# Designing a minibinder against an EexN family lipoprotein

The target is an EexN family lipoprotein from Ignavibacteriota.

Target sequence: MMRTLFTGLIATILFAGCSDEWSMDETSDFYVKCTDVIGSSYDNSSEACACVRDKYMAEGKTFEEAFETAFASLDNLKKEVEACGATPRK

Starting binder sequence: SEVKELIEDLLKFIKEVVEAIKEDNKAGKPNEEVEELIKTAMKNIFVVAEFLMKLDPKYDKIIFLLYKIVSALAKKNPEKALKLIEEIEELLNN

A model of the two together, with the target as the first chain:
Amino acid sequence: MMRTLFTGLIATILFAGCSDEWSMDETSDFYVKCTDVIGSSYDNSSEACACVRDKYMAEGKTFEEAFETAFASLDNLKKEVEACGATPRK
Amino acid sequence: SEVKELIEDLLKFIKEVVEAIKEDNKAGKPNEEVEELIKTAMKNIFVVAEFLMKLDPKYDKIIFLLYKIVSALAKKNPEKALKLIEEIEELLNN
Repeated sequence: MMRTLFTGLIATILFAGCSDEWSMDETSDFYVKCTDVIGSSYDNSSEACACVRDKYMAEGKTFEEAFETAFASLDNLKKEVEACGATPRK
Repeated sequence: SEVKELIEDLLKFIKEVVEAIKEDNKAGKPNEEVEELIKTAMKNIFVVAEFLMKLDPKYDKIIFLLYKIVSALAKKNPEKALKLIEEIEELLNN
């Protein structure tokens, strides 16, 4: 029992240290695109866009996968930012 | 205020990095020290932007501009970085 749990924790740590992380440029570009698209339509868009980005990073998506998923349609982006706490203005 | 001073200190450091980029671009040679300065500036920008994001929504436009500076520094575009710095400075004085 303890060996199995310990092995799982080590594997998790190793993946976190060697995963395909987003570059700083990609991390910036996702946020900027998200806020450009919905920032005028939503309150709390800054935190919500960061939340969406961080969720996709935690899910293990690459930047390309996250960008395609989030920006494939406006409706999908709206659902994602609303789930992260953005609220429509007006 | 302390937040305004924090942002101003960050912009001062970014301006120093921008000047190093200008010199590096003119020389036309690789410079590892300049590349490390760029990485350091980008990391400092992320730290400050994430701090501001949790502090008050009034900083949202500044945060947006800071992230655009990251892209300008990554592309070694000092003129665009300086324009973005000036936009932030205007917001701080309003």

All structures and binding outcomes here come from computational prediction, and none has been tested experimentally.

## Variant 1: phenylalanine 64 to glutamine

Changing phenylalanine 64 to glutamine in the binder's third helix is predicted to be neutral. Neither version settles into a reliable pose on the target, so there are no contacts to compare. The starting design remains the baseline, the best design so far.

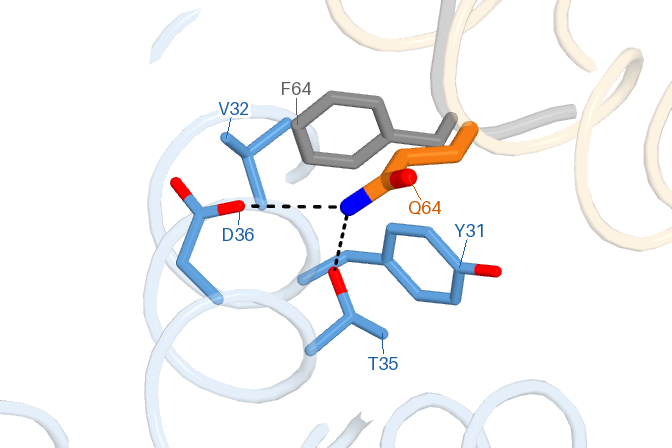
Phenylalanine 64 to glutamine near target Tyr31, Val32, Thr35 and Asp36, with the old side chain gray, the new one orange and target residues blue. In every panel, a dashed line is a polar contact in that particular model; the text goes by what most predictions agree on, which may be fewer bonds.

## Variant 2: lysine 54 to tyrosine

Substituting lysine 54 to tyrosine in helix 2 gives a poorer predicted binder. A flexible, charged side chain becomes a bulky aromatic one, but with docking still uncertain, no contact explains the decline. Lys54 stays.

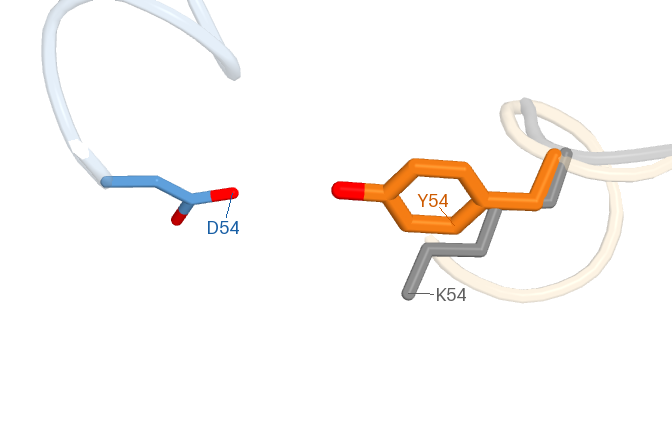
Lysine 54 to tyrosine near target Asp54, with the old binder overlaid on the new pose.

## Variant 3: proline 57 to lysine

The predicted effect of proline 57 to lysine, in helix 3, is positive. The binder now has a credible pose, in which Lys57 hydrogen bonds to Asn44 in a target loop. Proline has no donor to offer, whereas lysine carries one on a long, flexible arm, which may help anchor the binder. This becomes the baseline.

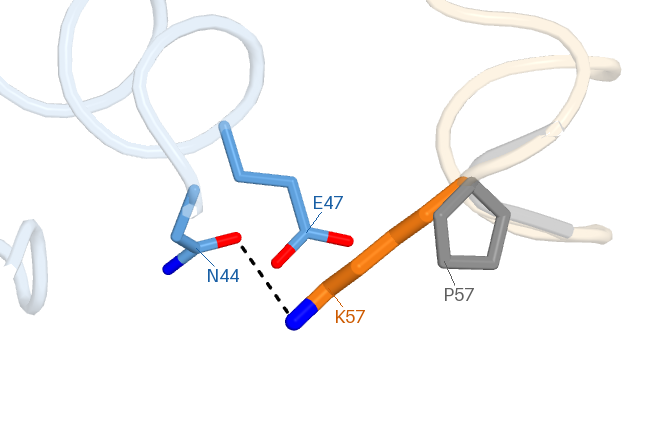
Proline 57 to lysine near target Asn44 and Glu47, with the old binder overlaid on the new pose.

## Variant 4: lysine 39 to leucine

Lysine 39 to leucine, in helix 2, is predicted to be harmful. Lys39 only grazes target Met24, and although leucine might seem a natural partner for methionine, the variant has no dependable pose. So light a contact hardly explains the loss, and Lys39 is retained.

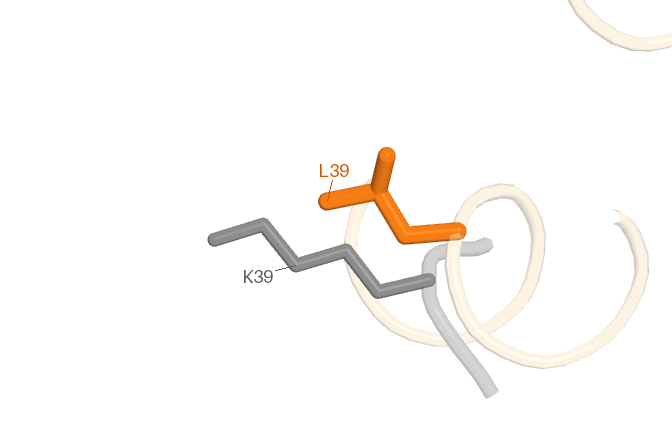
Lysine 39 to leucine, with no target residue close enough to draw.

## Variant 5: phenylalanine 64 to glutamine, tyrosine 67 to histidine, alanine 74 to serine

Three helix 3 substitutions, phenylalanine 64 to glutamine, tyrosine 67 to histidine and alanine 74 to serine, together give a far better predicted binder.

The pose shifts. Where Phe64 lay against target Val32, Thr35 and Asp36, Gln64 hydrogen bonds to Thr35 and Asp36. His67 keeps tyrosine's packing against target Ser28 and Tyr31, and hydrogen bonds to Ser28 where the earlier bond involved backbone. Ser74 rests on target Asp25, as alanine did.

Polar side chains plausibly suit this stretch of hydroxyls and carboxylates, but no single substitution can take the credit here. Gln64 made no difference in the starting design, so any benefit from it seems to depend on context. All three enter the baseline.

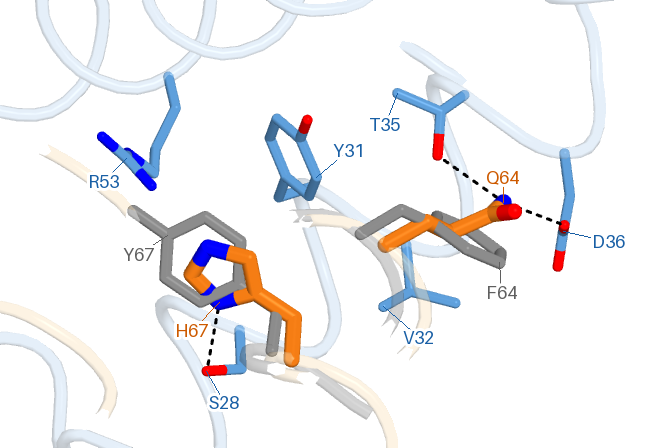
Tyrosine 67 to histidine and phenylalanine 64 to glutamine beside target Ser28, Tyr31, Val32, Thr35, Asp36 and Arg53.

## Variant 6: leucine 37 to lysine

In helix 2, leucine 37 to lysine is predicted to be harmless. Neither residue makes lasting contact with the target, so the added charge has no evident partner there. The baseline is unchanged.

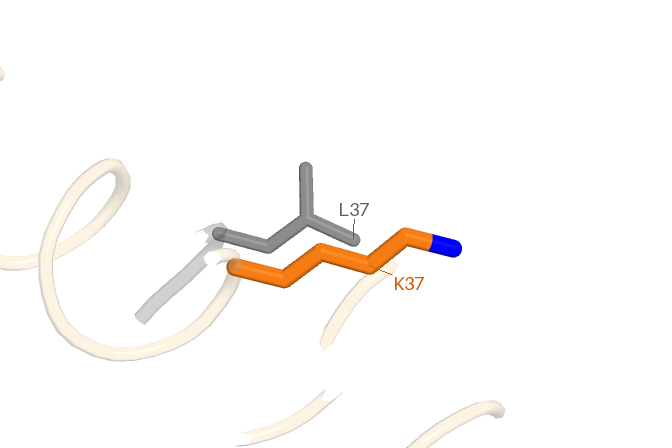
Leucine 37 to lysine, with no target residue within drawing range.

## Variant 7: histidine 67 to tyrosine

With histidine 67 to tyrosine, a reversion in helix 3, the design is expected to be a much weaker binder. Tyr67 still leans on target Tyr31, but it stops packing against target Ser28 and bonds to it through backbone instead.

The damage spreads along the helix: binder Gln64 loses its hydrogen bonds to Thr35 and Asp36, and binder Ser74 leaves Asp25. The smaller histidine ring probably lets the helix sit where its neighbors can reach their partners. This single change shows that His67 matters in this background, and it stays.

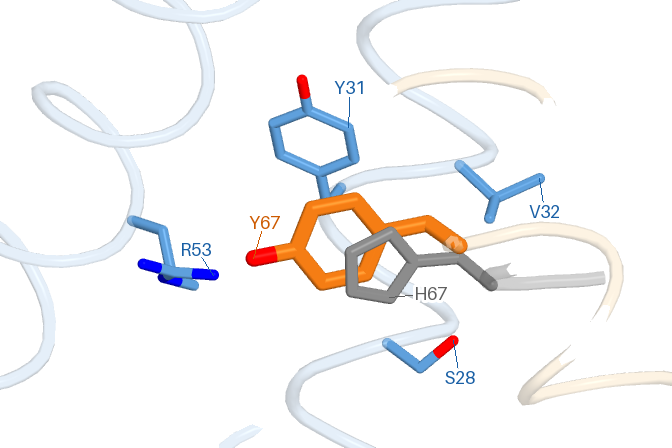
Histidine 67 to tyrosine among target Ser28, Tyr31, Val32 and Arg53.

## Variant 8: phenylalanine 13 to tryptophan, lysine 43 to asparagine, asparagine 44 to histidine

Combining phenylalanine 13 to tryptophan in helix 1 with lysine 43 to asparagine and asparagine 44 to histidine in helix 2 is predicted to be deleterious. Lys43 packs against target Met24, while the shorter Asn43 only brushes target Met24 and Ile13. Trp13 gains a faint touch on target Met2, and binder position 44 has no persistent contact either way.

Losing lysine's long hydrocarbon stem beside Met24 is a plausible cause, though the substitutions are not separated. None is kept.

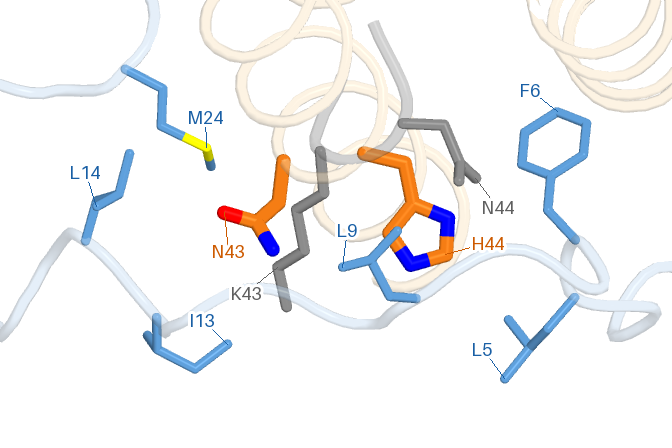
Lysine 43 to asparagine and asparagine 44 to histidine near target Leu5, Phe6, Leu9, Ile13, Leu14 and Met24.

## Variant 9: isoleucine 63 to valine

Isoleucine 63 to valine, in helix 3, is predicted to be beneficial. Both residues pack against target Tyr31, so the contacts do not account for the gain. Valine is one carbon smaller and may fit more comfortably against the ring. Val63 joins the baseline.

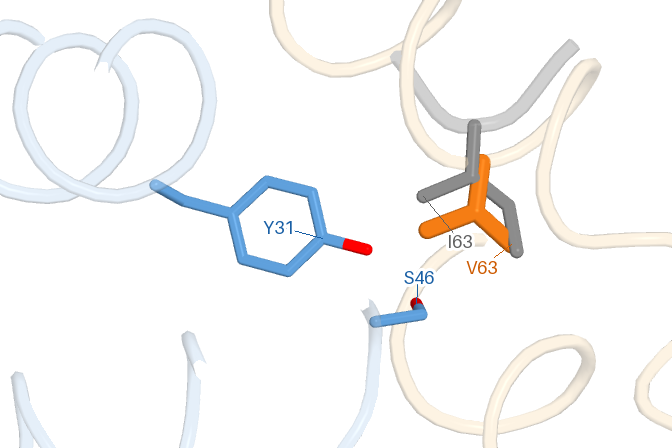
Isoleucine 63 to valine beside target Tyr31 and Ser46.

## Variant 10: glutamate 16 to leucine

Glutamate 16 to leucine, in helix 1, leaves predicted binding about where it was. Neither side chain holds on to the target, so the added hydrophobic surface apparently goes unused. Glu16 remains.

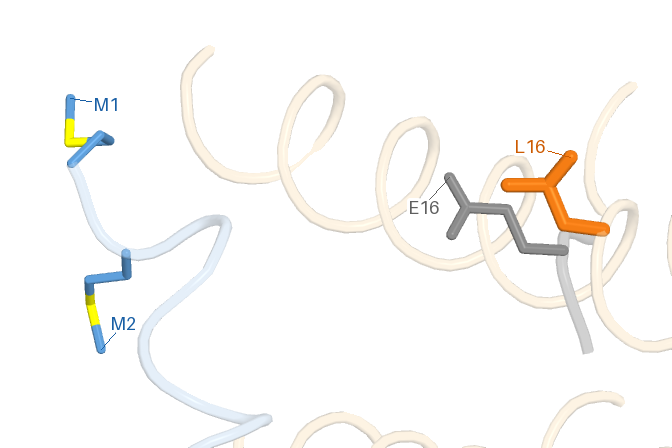
Glutamate 16 to leucine near target Met1 and Met2.

## Variant 11: glutamate 16 to tyrosine

At the same position, glutamate 16 to tyrosine is predicted to be neutral. The aromatic ring finds no stable partner either, suggesting that this position lies outside the working interface. The baseline stands.

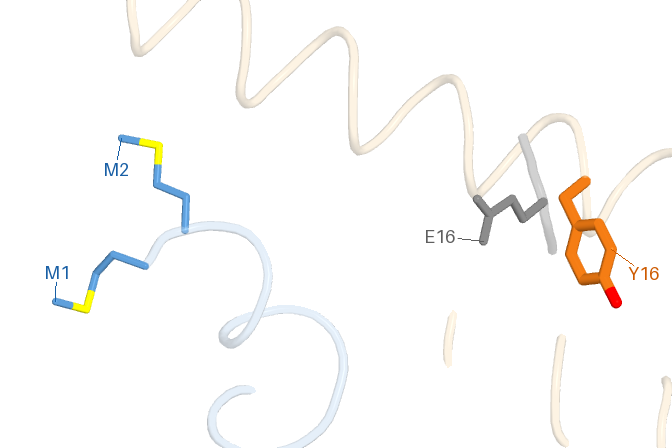
Glutamate 16 to tyrosine near target Met1 and Met2.

## Variant 12: phenylalanine 46 to tyrosine, valine 47 to alanine, serine 71 to aspartate

For phenylalanine 46 to tyrosine and valine 47 to alanine in helix 2, plus serine 71 to aspartate in helix 3, the predicted effect is strongly negative. The binder no longer docks convincingly.

In the baseline, Phe46 packs against target Met24 and Thr27, Val47 has no regular contact, and Ser71 hydrogen bonds to target Asp29. Aspartate at 71 would replace a donor with a negative charge facing another carboxylate. That repulsion is a likely culprit, but the extra hydroxyl at 46 or the smaller residue at 47 could contribute. All three are dropped.

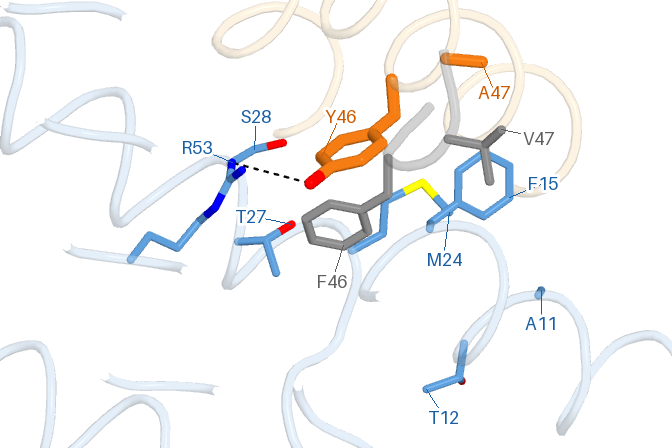
Phenylalanine 46 to tyrosine and valine 47 to alanine near target Ala11, Thr12, Phe15, Met24, Thr27, Ser28 and Arg53.

## Variant 13: glutamine 64 to histidine

Glutamine 64 to histidine, in helix 3, yields a poorer predicted binder. His64 keeps the hydrogen bond to target Thr35 and packs on target Val32, but the bond to target Asp36 disappears and the pose moves. Glutamine's flexible amide seems better able to span Thr35 and Asp36 than a rigid ring, and Gln64 is retained.

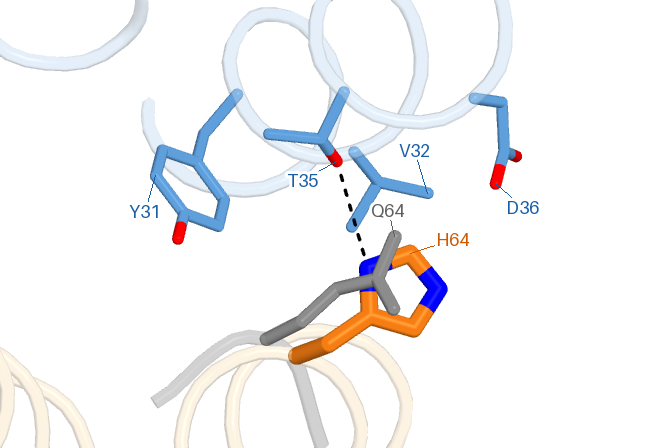
Glutamine 64 to histidine facing target Tyr31, Val32, Thr35 and Asp36.

## Variant 14: serine 71 to threonine

Serine 71 to threonine, in helix 3, is predicted to be helpful. The hydrogen bond to target Asp29 survives, and over in helix 2, binder Met53 gains packing against target Tyr31. Threonine's extra methyl group may steady the hydroxyl or subtly reseat the binder. Thr71 is carried forward.

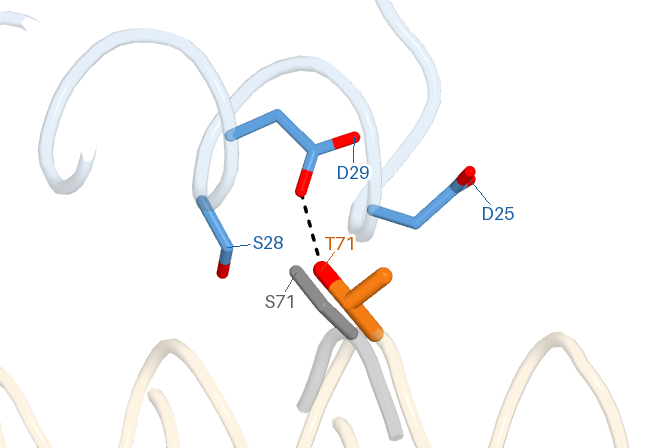
Serine 71 to threonine beside target Asp25, Ser28 and Asp29.

## Variant 15: valine 70 to histidine

Valine 70 to histidine, in helix 3, is predicted to be very harmful. Val70 nestles against target Met24 and Ser28, and with histidine there is no trustworthy pose. A larger, polar ring probably cannot fit where a compact hydrophobic group sits. Val70 stays.

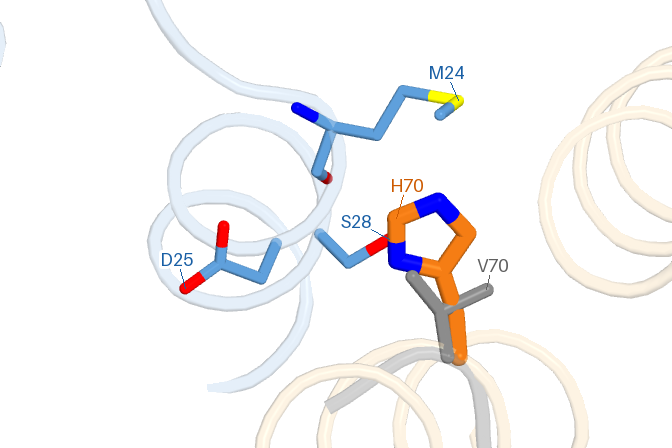
Valine 70 to histidine near target Met24, Asp25 and Ser28, with the variant overlaid on the earlier design's pose.

## Variant 16: phenylalanine 46 to leucine

With phenylalanine 46 to leucine in helix 2, the design is expected to be a stronger binder. In the current baseline Phe46 lies against target Thr27, whereas Leu46 packs against target Met24, plausibly a better hydrophobic match. The gain comes despite the loss of a salt bridge between binder Glu50 and target Arg53. Leu46 enters the baseline.

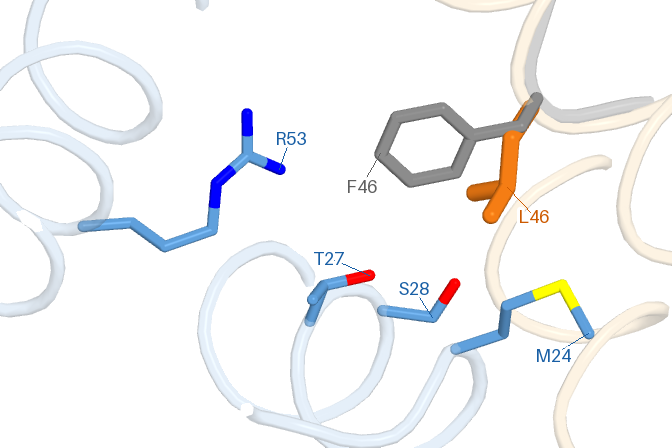
Phenylalanine 46 to leucine among target Met24, Thr27, Ser28 and Arg53.

## Variant 17: glutamate 19 to lysine, glutamine 64 to histidine, histidine 67 to tyrosine

Glutamate 19 to lysine in helix 1, with glutamine 64 to histidine and histidine 67 to tyrosine in helix 3, gives a far poorer predicted binder. Binder position 19 has no lasting contact before or after. His64 bonds to target Thr35 but misses Asp36. Tyr67 still packs on target Ser28 and Tyr31, reverts to a backbone hydrogen bond with Ser28, and adds a bond to target Arg53.

Elsewhere, binder Asp60 loses its hydrogen bond to target Ser46. Binder Val47 gains packing on Ile10, Ser74 a hydrogen bond to Asp25, and Glu50 its salt bridge to Arg53, yet these do not compensate. Both helix 3 substitutions were unfavorable alone, so they probably drive the decline. None of the three is kept.

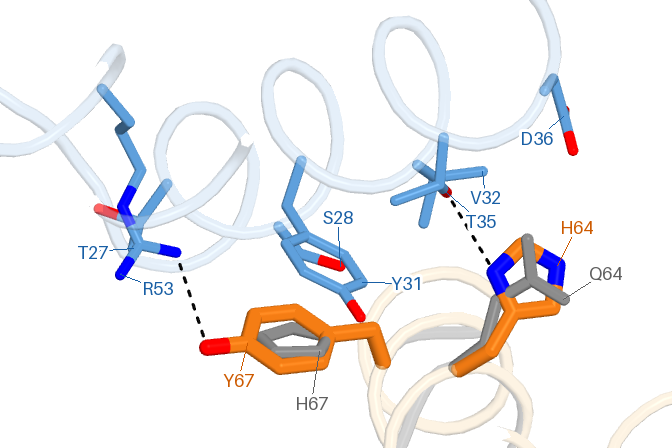
Histidine 67 to tyrosine and glutamine 64 to histidine near target Thr27, Ser28, Tyr31, Val32, Thr35, Asp36 and Arg53, with the old binder overlaid on the new pose.

## The final design and what the target wants

The best design is variant 16, a far better predicted binder than the start, with a confidently modelled interface. It carries Leu46, Lys57, Val63, Gln64, His67, Thr71 and Ser74.

Final sequence: SEVKELIEDLLKFIKEVVEAIKEDNKAGKPNEEVEELIKTAMKNILVVAEFLMKLDKKYDKIVQLLHKIVTALSKKNPEKALKLIEEIEELLNN

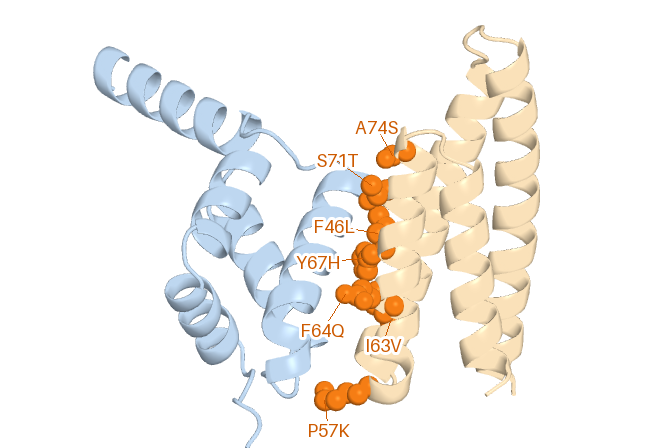
The final complex, with the target pale blue, the binder pale orange and side chains that differ from the start as orange spheres.

The predictions favor a binder whose third helix lays polar side chains along the target surface from Asp25 to Asp36. That means glutamine at 64 for target Thr35 and Asp36, histidine at 67 for Ser28 and Tyr31, and a small hydroxyl at 71, preferably threonine, for Asp29. Binder Lys57 and Asp60 extend the hydrogen bonding to target Asn44 and Ser46. Binder Lys68 rests on Val32 and Ser74 on Asp25, though neither is tested alone.

Around target Met24 and Tyr31, the predictions favor aliphatic packing. Met24 is surrounded by binder Leu46, Val70, Met42, Lys39 and Lys43, while Tyr31 meets binder Val63 and Met53, the latter also reaching target Ser46, Glu47 and Ala50. Substitutions away from the interface, at binder positions 16 and 37, make little predicted difference, and contacts with target Arg53 appear dispensable.

The predictions argue against tyrosine at binder positions 54 and 67, histidine at 64 and 70, and leucine at 39. Less certainly, because they appear only in combinations, they also disfavor shortening binder Lys43 and placing a negative charge at 71, opposite target Asp29.